# Reshaping a minibinder interface on a DUF6455 domain

## The starting design and how it sits

The target is a DUF6455 domain-containing protein from Roseobacteraceae; the chain used here may be one domain of it.

Target sequence: MKDIVTGRPPMLGPETDHYWLVQRMAKATGVDLVRAWDAGMLSSEDWAGVVTRCRGCTWTEGCGRWLDAAEGEPRGLPTPCVNRERLQRIKDALDPEAGEQTS

The starting binder is an 88-residue minibinder that mixes strands and helices.

Starting design: NKKMIYDKGDWRVEIEYYEDEPDEKELDELYKKYGSIPVYFINLYNKKTKKRYPPYLGKSEDLSKEEYKEIKEIAIKAADEVIKRIEQ

The predicted pose of the binder on its target:
Amino acid sequence: MKDIVTGRPPMLGPETDHYWLVQRMAKATGVDLVRAWDAGMLSSEDWAGVVTRCRGCTWTEGCGRWLDAAEGEPRGLPTPCVNRERLQRIKDALDPEAGEQTS
Amino acid sequence: NKKMIYDKGDWRVEIEYYEDEPDEKELDELYKKYGSIPVYFINLYNKKTKKRYPPYLGKSEDLSKEEYKEIKEIAIKAADEVIKRIEQ
């Protein structure tokens, strides 16, 4: 069970797993977290809250399956994601062009 | 309140960590701000892709008292693990 990607000591598992899940979710939904971080749109408190909320999520296995199925063209953030609203705000702040693209 | 910086391949790793556990007031403030107690902070920059990642925040609640005594080595191992996952 805990041997998916982590053959490492247990003290790194939950934080590392959810750090990565958030990164995957952002990529799959078009939220450029690296750019947001570089632009100062995330304080370290905000970022920590994102990962902490993800660790409290009870939809982790569903999240993984959703991410696998989202290959190709992920669009909206999934409703069960506890970080949905925060990630959406970041996405909107980074890409004001999104309103222009809706043709 | 300690800081170390080193290179690992294409990565520049900056680690900040609390050698001593925060006192009770600091723990309460940290918990209220972060929802956990971050005691080490890993900042990663990839010199080849020029990507700067949001920090990895290592949390006191994931460490035993014995592990906390090794917090510097724990943080280095966590940085290695995060890098491996990014590169996969």

In the modelled complex, the binder lies mostly against target helices. Its centre is the loop between strands 4 and 5, where Y53, P54 and P55 meet a greasy patch formed by target L33, V34, W37 and W47. The backbones of P54 and P55 also hydrogen-bond to target Y19 and W47. Beside this loop, Y56 on strand 5 packs on target E15, T16 and Y19. Helix 2 supplies V82, R85 and I86, which lie near target Y19 and W20. Charged residues line the border: K59 pairs with target E15, D62 with target R55, and R85 with target D17. On helix 1, K33 and Y34 cover target S44, E45 and A48.

Both the structures and the effects on binding are computed, inferred from how a structure prediction model rates each interface, and none is measured. Each design below is compared with the parent, meaning the best design up to that point.

## The loops at 63, 55 and 53

The first design carries the swap L63A, in the loop before helix 2. It scores below the parent, which stays in place. In the parent, L63 only grazes target M11, and with A63 the model no longer settles on a trustworthy pose. Alanine offers less greasy surface, but so slight a contact does not really explain the drop.

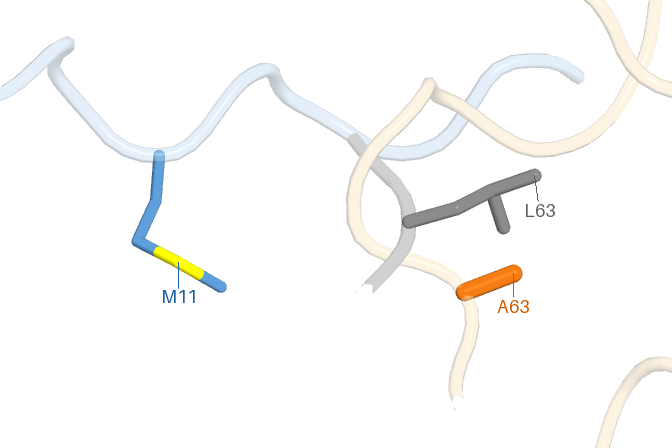
Close-up of L63A with target M11; the old side chain is gray, the new one orange and the target's residues blue. The close-ups each come from a single predicted structure, whose polar contacts are dashed; some don't hold up in repeat predictions, and the text doesn't count them.

Next comes P55V, in the central loop. This design ranks far lower than the parent, which is kept. P55 packs on target W37 and W47, and its backbone hydrogen-bonds to W47. With V55 the complex has no reliable predicted arrangement. Valine is also greasy, so the loss may reflect proline's rigid ring rather than greasiness alone.

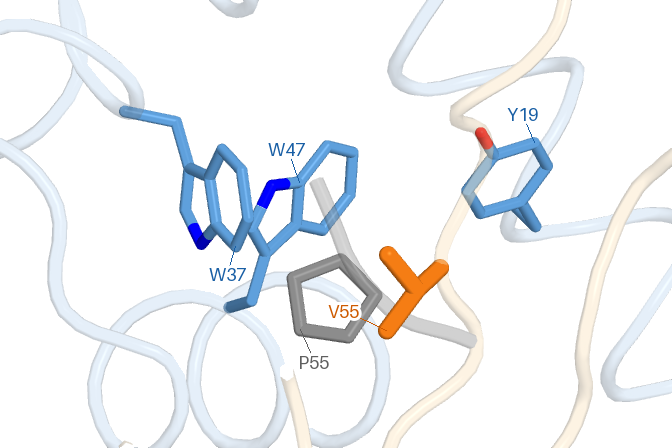
Close-up of P55V with target Y19, W37 and W47.

The swap Y53L sits two residues earlier in the same loop. Predicted affinity is lower, and the parent stays. Y53 packs on target V34, whereas the model cannot place the L53 version with confidence. Leucine is greasy but lacks an aromatic ring, so the flat face of tyrosine probably matters here.

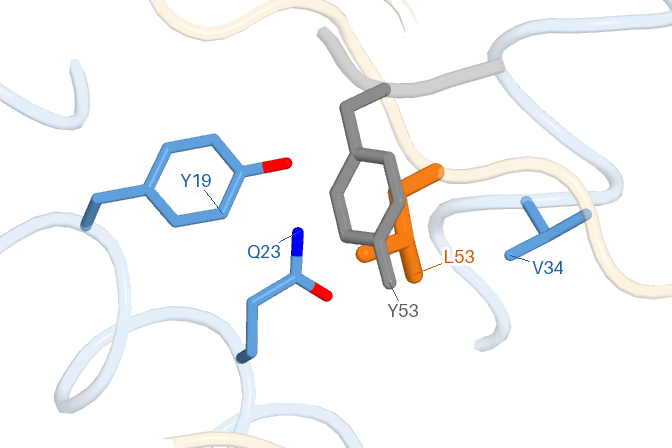
Close-up of Y53L with target Y19, Q23 and V34.

## The rim at 81, 63 and 40

E81D is a swap on helix 2. The design scores level with the parent and is not carried forward. E81 has only a light touch on target L12 and T16. D81 has no lasting contact, and the binder's pose shifts. The charge is kept on a shorter side chain, and little seems to depend on the difference.

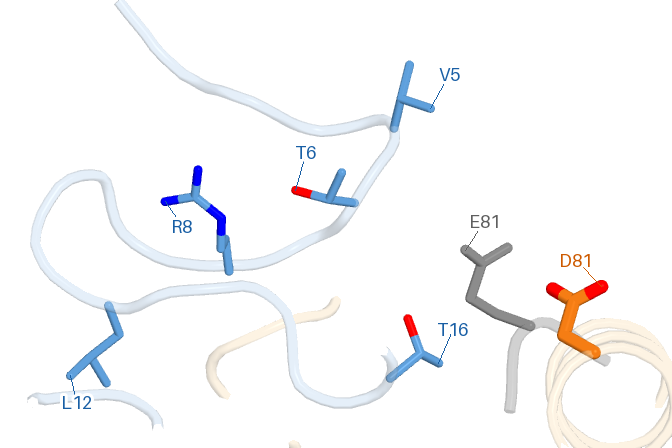
Close-up of E81D with target V5, T6, R8, L12 and T16.

L63D returns to the loop before helix 2. It ranks far below the parent, which remains in place. The old leucine grazes target M11, and the aspartate version yields no dependable pose. A charged side chain is a poor partner for greasy M11, which may be why this drop is larger than the one with alanine. The contact is still too small to account for all of it.

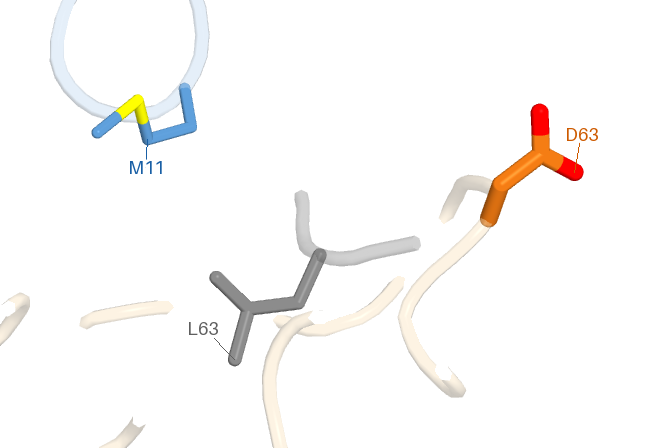
Close-up of L63D with target M11, the variant laid onto the earlier design's pose.

In the next design, the swap is Y40M on strand 3. Its score falls below that of the parent, which stays. Y40 makes only marginal contact with target L12, and the M40 complex is not confidently modelled. Methionine gives up the aromatic ring and the hydroxyl, but the contacts do not show why that should matter.

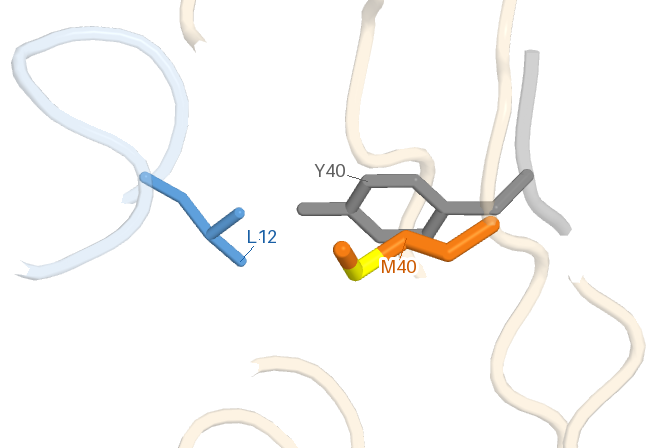
Close-up of Y40M with target L12.

## Strand positions 56 and 52

Y56M changes the strand 5 residue just after the proline loop. This design scores above the parent and replaces it. Y56 packs on target E15, T16 and Y19 and hydrogen-bonds to T16, including its backbone. M56 loses those hydrogen bonds but packs on the same three residues. Binder V82 gains packing on T16, while Y34 loses E45 and K59 loses its packing on E15. The likely reading is that a flexible, greasy side chain suits this patch, and that the hydrogen bonds are not essential.

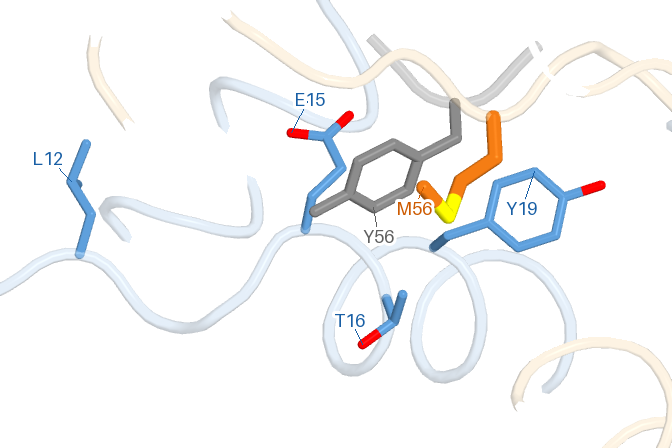
Close-up of Y56M with target L12, E15, T16 and Y19.

On the parent with M56, the next swap is R52N, on strand 4. Predicted affinity is higher, and this design becomes the parent. R52 skims target V34, W37 and D38 without a firm contact, whereas N52 hydrogen-bonds to D38. Elsewhere, K59 regains packing on target E15 but loses its hydrogen bond to T52, and V82 and R85 lose packing on T16 and D17. A short polar side chain probably serves better here than a long charged one that finds no firm partner.

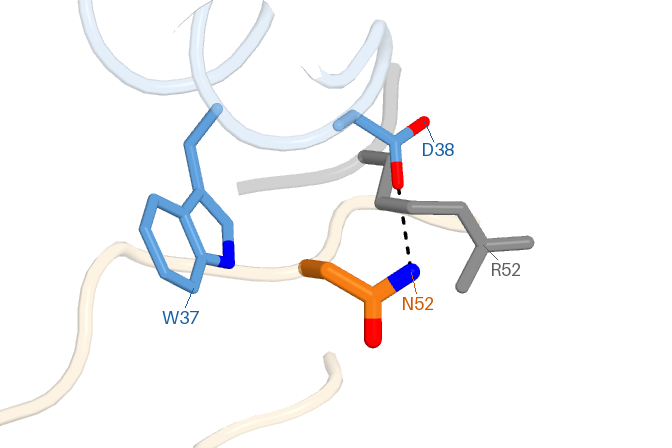
Close-up of R52N with target W37 and D38.

## Helix 2 at 86 and 85, and the loop at 55

I86F lies near the end of helix 2. The design ranks higher than the parent and takes its place. In that parent, I86 has no steady contact with the target. F86 packs on target Y19, W20 and Q23, and binder P54 gains packing on L33. A broad aromatic ring plausibly suits a surface that is itself aromatic.

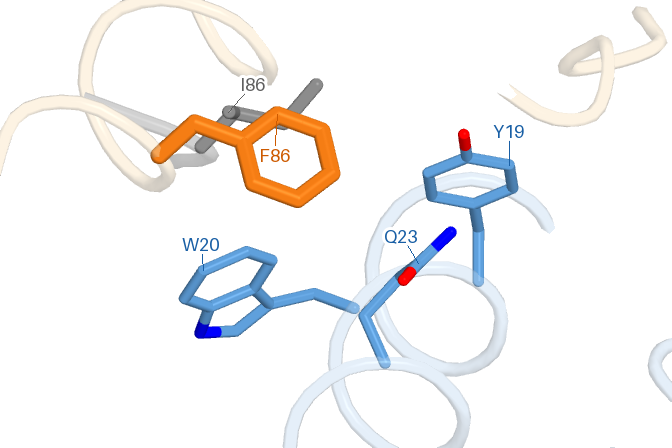
Close-up of I86F with target Y19, W20 and Q23.

One residue back on the same helix is R85I. Its score is about equal to the parent's, so the parent stays. R85 pairs with target D17 and packs on W20. I85 gives up the charge pair and packs on Y19 and W20 instead. Some packing by P54, M56 and F86 on target L33, T16 and W20 is lost. Greasy contact appears to make up for the lost charge, without a net gain.

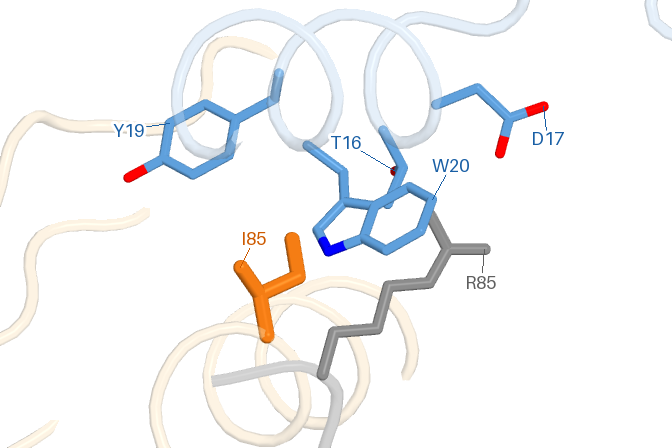
Close-up of R85I with target T16, D17, Y19 and W20.

P55W brings a much larger side chain to the central loop. It scores far below the parent, which is kept. The packing of P55 on target W37 and W47, and its backbone hydrogen bond to W47, have no confident counterpart in the W55 model. An aromatic residue might seem a natural match for two tryptophans, but this one is probably too bulky for the space.

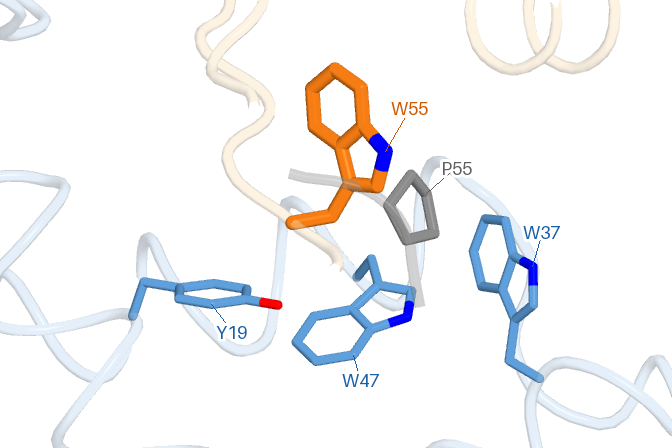
Close-up of P55W with target Y19, W37 and W47.

P55A tests the small extreme at the same position. Again predicted affinity is much lower, and the parent stays. This time the contacts can be compared: A55 still packs on target W37 and keeps the backbone hydrogen bond to W47, but its packing on W47 is gone. The hydrogen bond is therefore not enough, and the side chain of proline seems to matter in its own right.

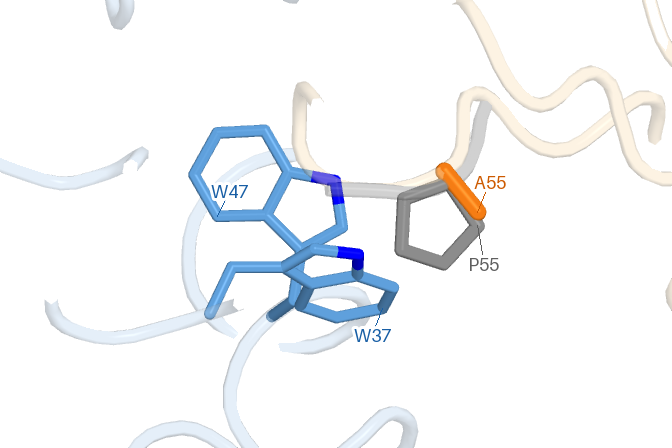
Close-up of P55A with target W37 and W47.

## The border at 59, 73 and 51

K59H is a swap on strand 5. The design ranks alongside the parent and does not replace it. K59 forms a salt bridge with target E15 and a hydrogen bond to T52, but sits close to the like charge of R55. H59 hydrogen-bonds to both E15 and R55 and packs on them. V82 gains packing on target W20, and D62 no longer crowds the like charge of E15. Histidine trades a full charge for a gentler fit beside R55, and the two roughly balance.

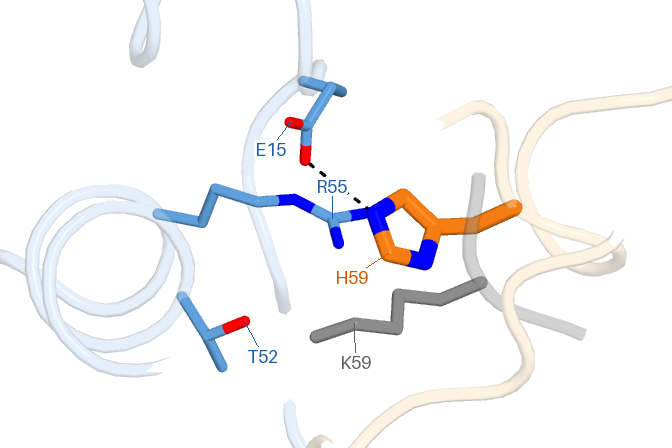
Close-up of K59H with target E15, T52 and R55.

E73K reverses a charge on helix 2. This design scores lower than the parent, which is retained. Neither E73 nor K73 makes a steady contact with the target, and the only listed change is that P54 loses its packing on target L33. The contacts do not explain the result.

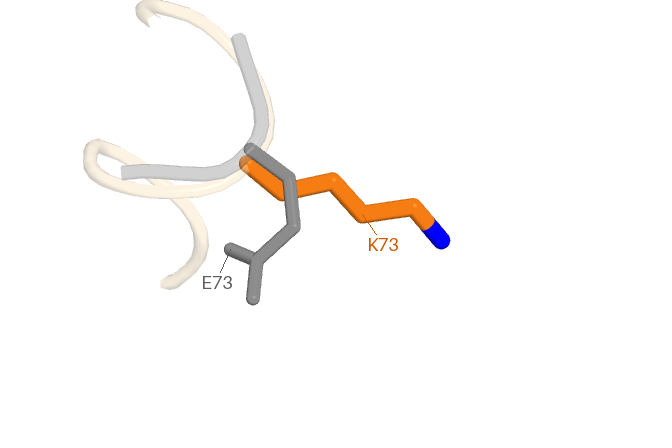
Close-up of E73K, with no target residue close enough to be drawn.

K51T shortens a strand 4 side chain and removes its charge. There is no real difference in rank, and the parent stays. K51 packs on target V34 and D38, while T51 packs on V34 alone. R85 gains packing on target D17 as K59 loses it on E15. Losing a positive charge near D38 seems to cost little.

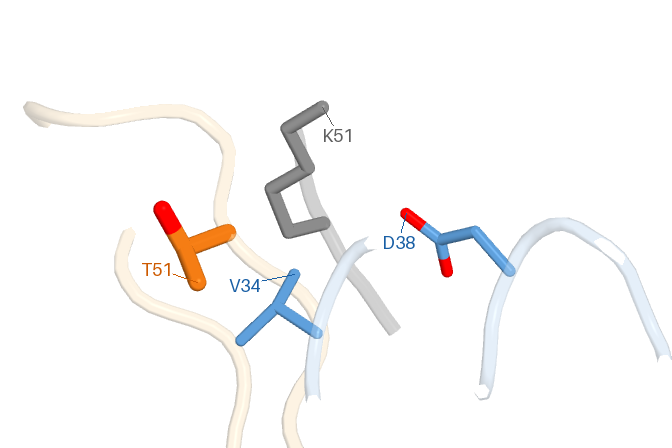
Close-up of K51T with target V34 and D38.

## Positions 55, 33 and 86

P55M places a long, flexible side chain in the central loop. The design ranks far lower, leaving the parent unchanged. P55's contacts with target W37 and W47 are replaced by a model with no settled pose. Methionine is greasy, so flexibility may be the problem where proline is rigid.

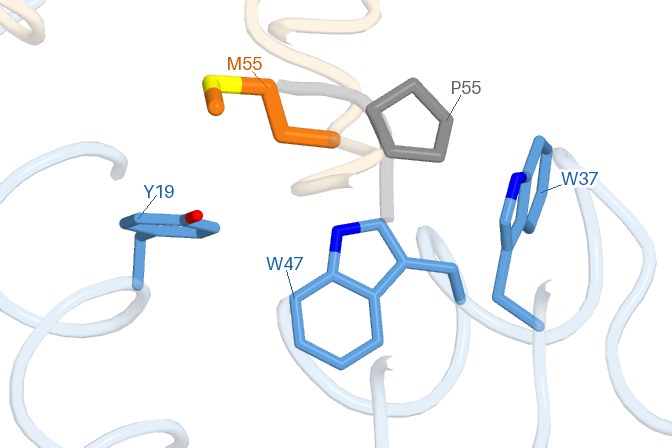
Close-up of P55M with target Y19, W37 and W47.

K33L is a swap on helix 1. It scores below the parent, which stays. K33 lightly touches target S44 and E45, and L33 packs on E45. V82 and R85 also gain packing, on target T16 and D17, though E81 now sits near the like charge of D17. More contact does not mean a better score here, perhaps because leucine cannot answer the negative charge of E45.

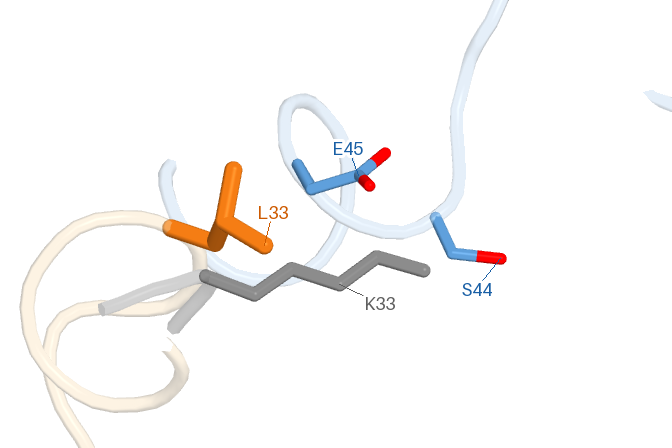
Close-up of K33L with target S44 and E45.

P55V appears again, now on a parent that carries N52, M56 and F86. Predicted affinity is once more far lower, and the parent is kept. P55 holds the same contacts with target W37 and W47 as before, and V55 again gives no pose to rely on. The changed surroundings do not rescue valine, which fits a need for proline itself.

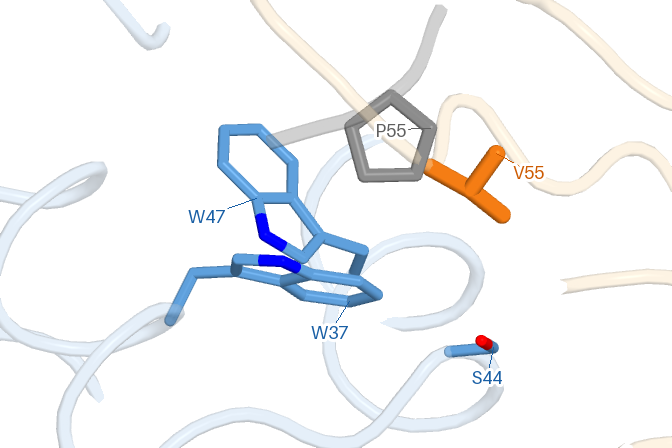
Close-up of P55V with target W37, S44 and W47.

F86Y adds a hydroxyl to the aromatic ring on helix 2. This design ranks above the parent and replaces it. F86 packs on target Y19, W20 and Q23. Y86 still packs on Y19 and W20, and hydrogen-bonds to Y19 and Q23. The pose shifts too: D28 forms a salt bridge with target K2, D62 hydrogen-bonds to the backbone of E15, and V82 packs on W20, while P54 loses L33. The added polar group is a likely contributor, though the shift may also play a part.

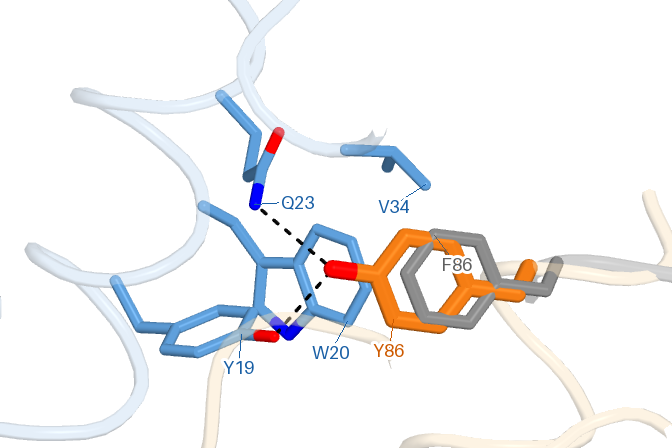
Close-up of F86Y with target Y19, W20, Q23 and V34, the old binder laid onto the new pose.

## The best design and what this target wants

The best design is the one with Y86. It differs from the start by R52N, Y56M and I86Y, the last reached through phenylalanine, and it scores far above the start with a confidently modelled interface.

Final design: NKKMIYDKGDWRVEIEYYEDEPDEKELDELYKKYGSIPVYFINLYNKKTKKNYPPMLGKSEDLSKEEYKEIKEIAIKAADEVIKRYEQ

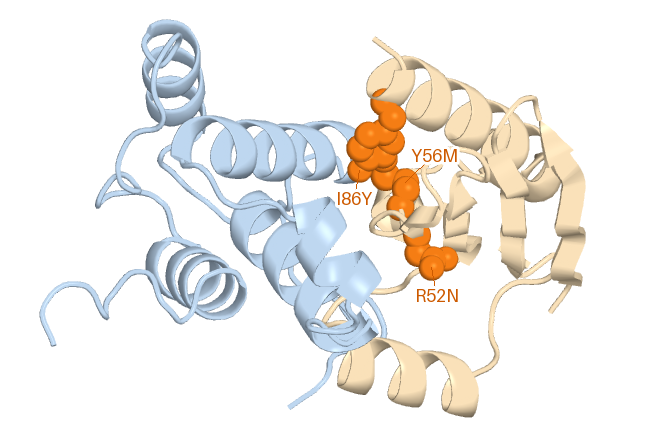
The whole final complex, target pale blue and binder pale orange, with the side chains that differ from the start as orange spheres.

The predictions favor a binder built around proline at 55, set against target W37 and W47. Alanine, valine, methionine and tryptophan all score far lower there, so neither size nor greasiness alone can replace it. Next to it, Y53 is better kept aromatic than changed to leucine against target V34.

Around that core, position 56 favors greasy, flexible methionine over tyrosine beside target T16 and Y19. Position 52 favors a short polar side chain that can hydrogen-bond to target D38. Position 86 favors an aromatic ring over isoleucine against target Y19 and W20, and a hydroxyl that also reaches Q23 appears to help further.

At the border, a positive charge at 33 is preferred to leucine near target E45. Positions 51, 59, 81 and 85 each tolerate the one swap tried, so they look like places to adjust other properties. L63, Y40 and E73 are best left alone, although their few contacts with the target do not show why. The main things to avoid are replacing P55, placing a charge at 63, and counting contacts as if each one were a gain.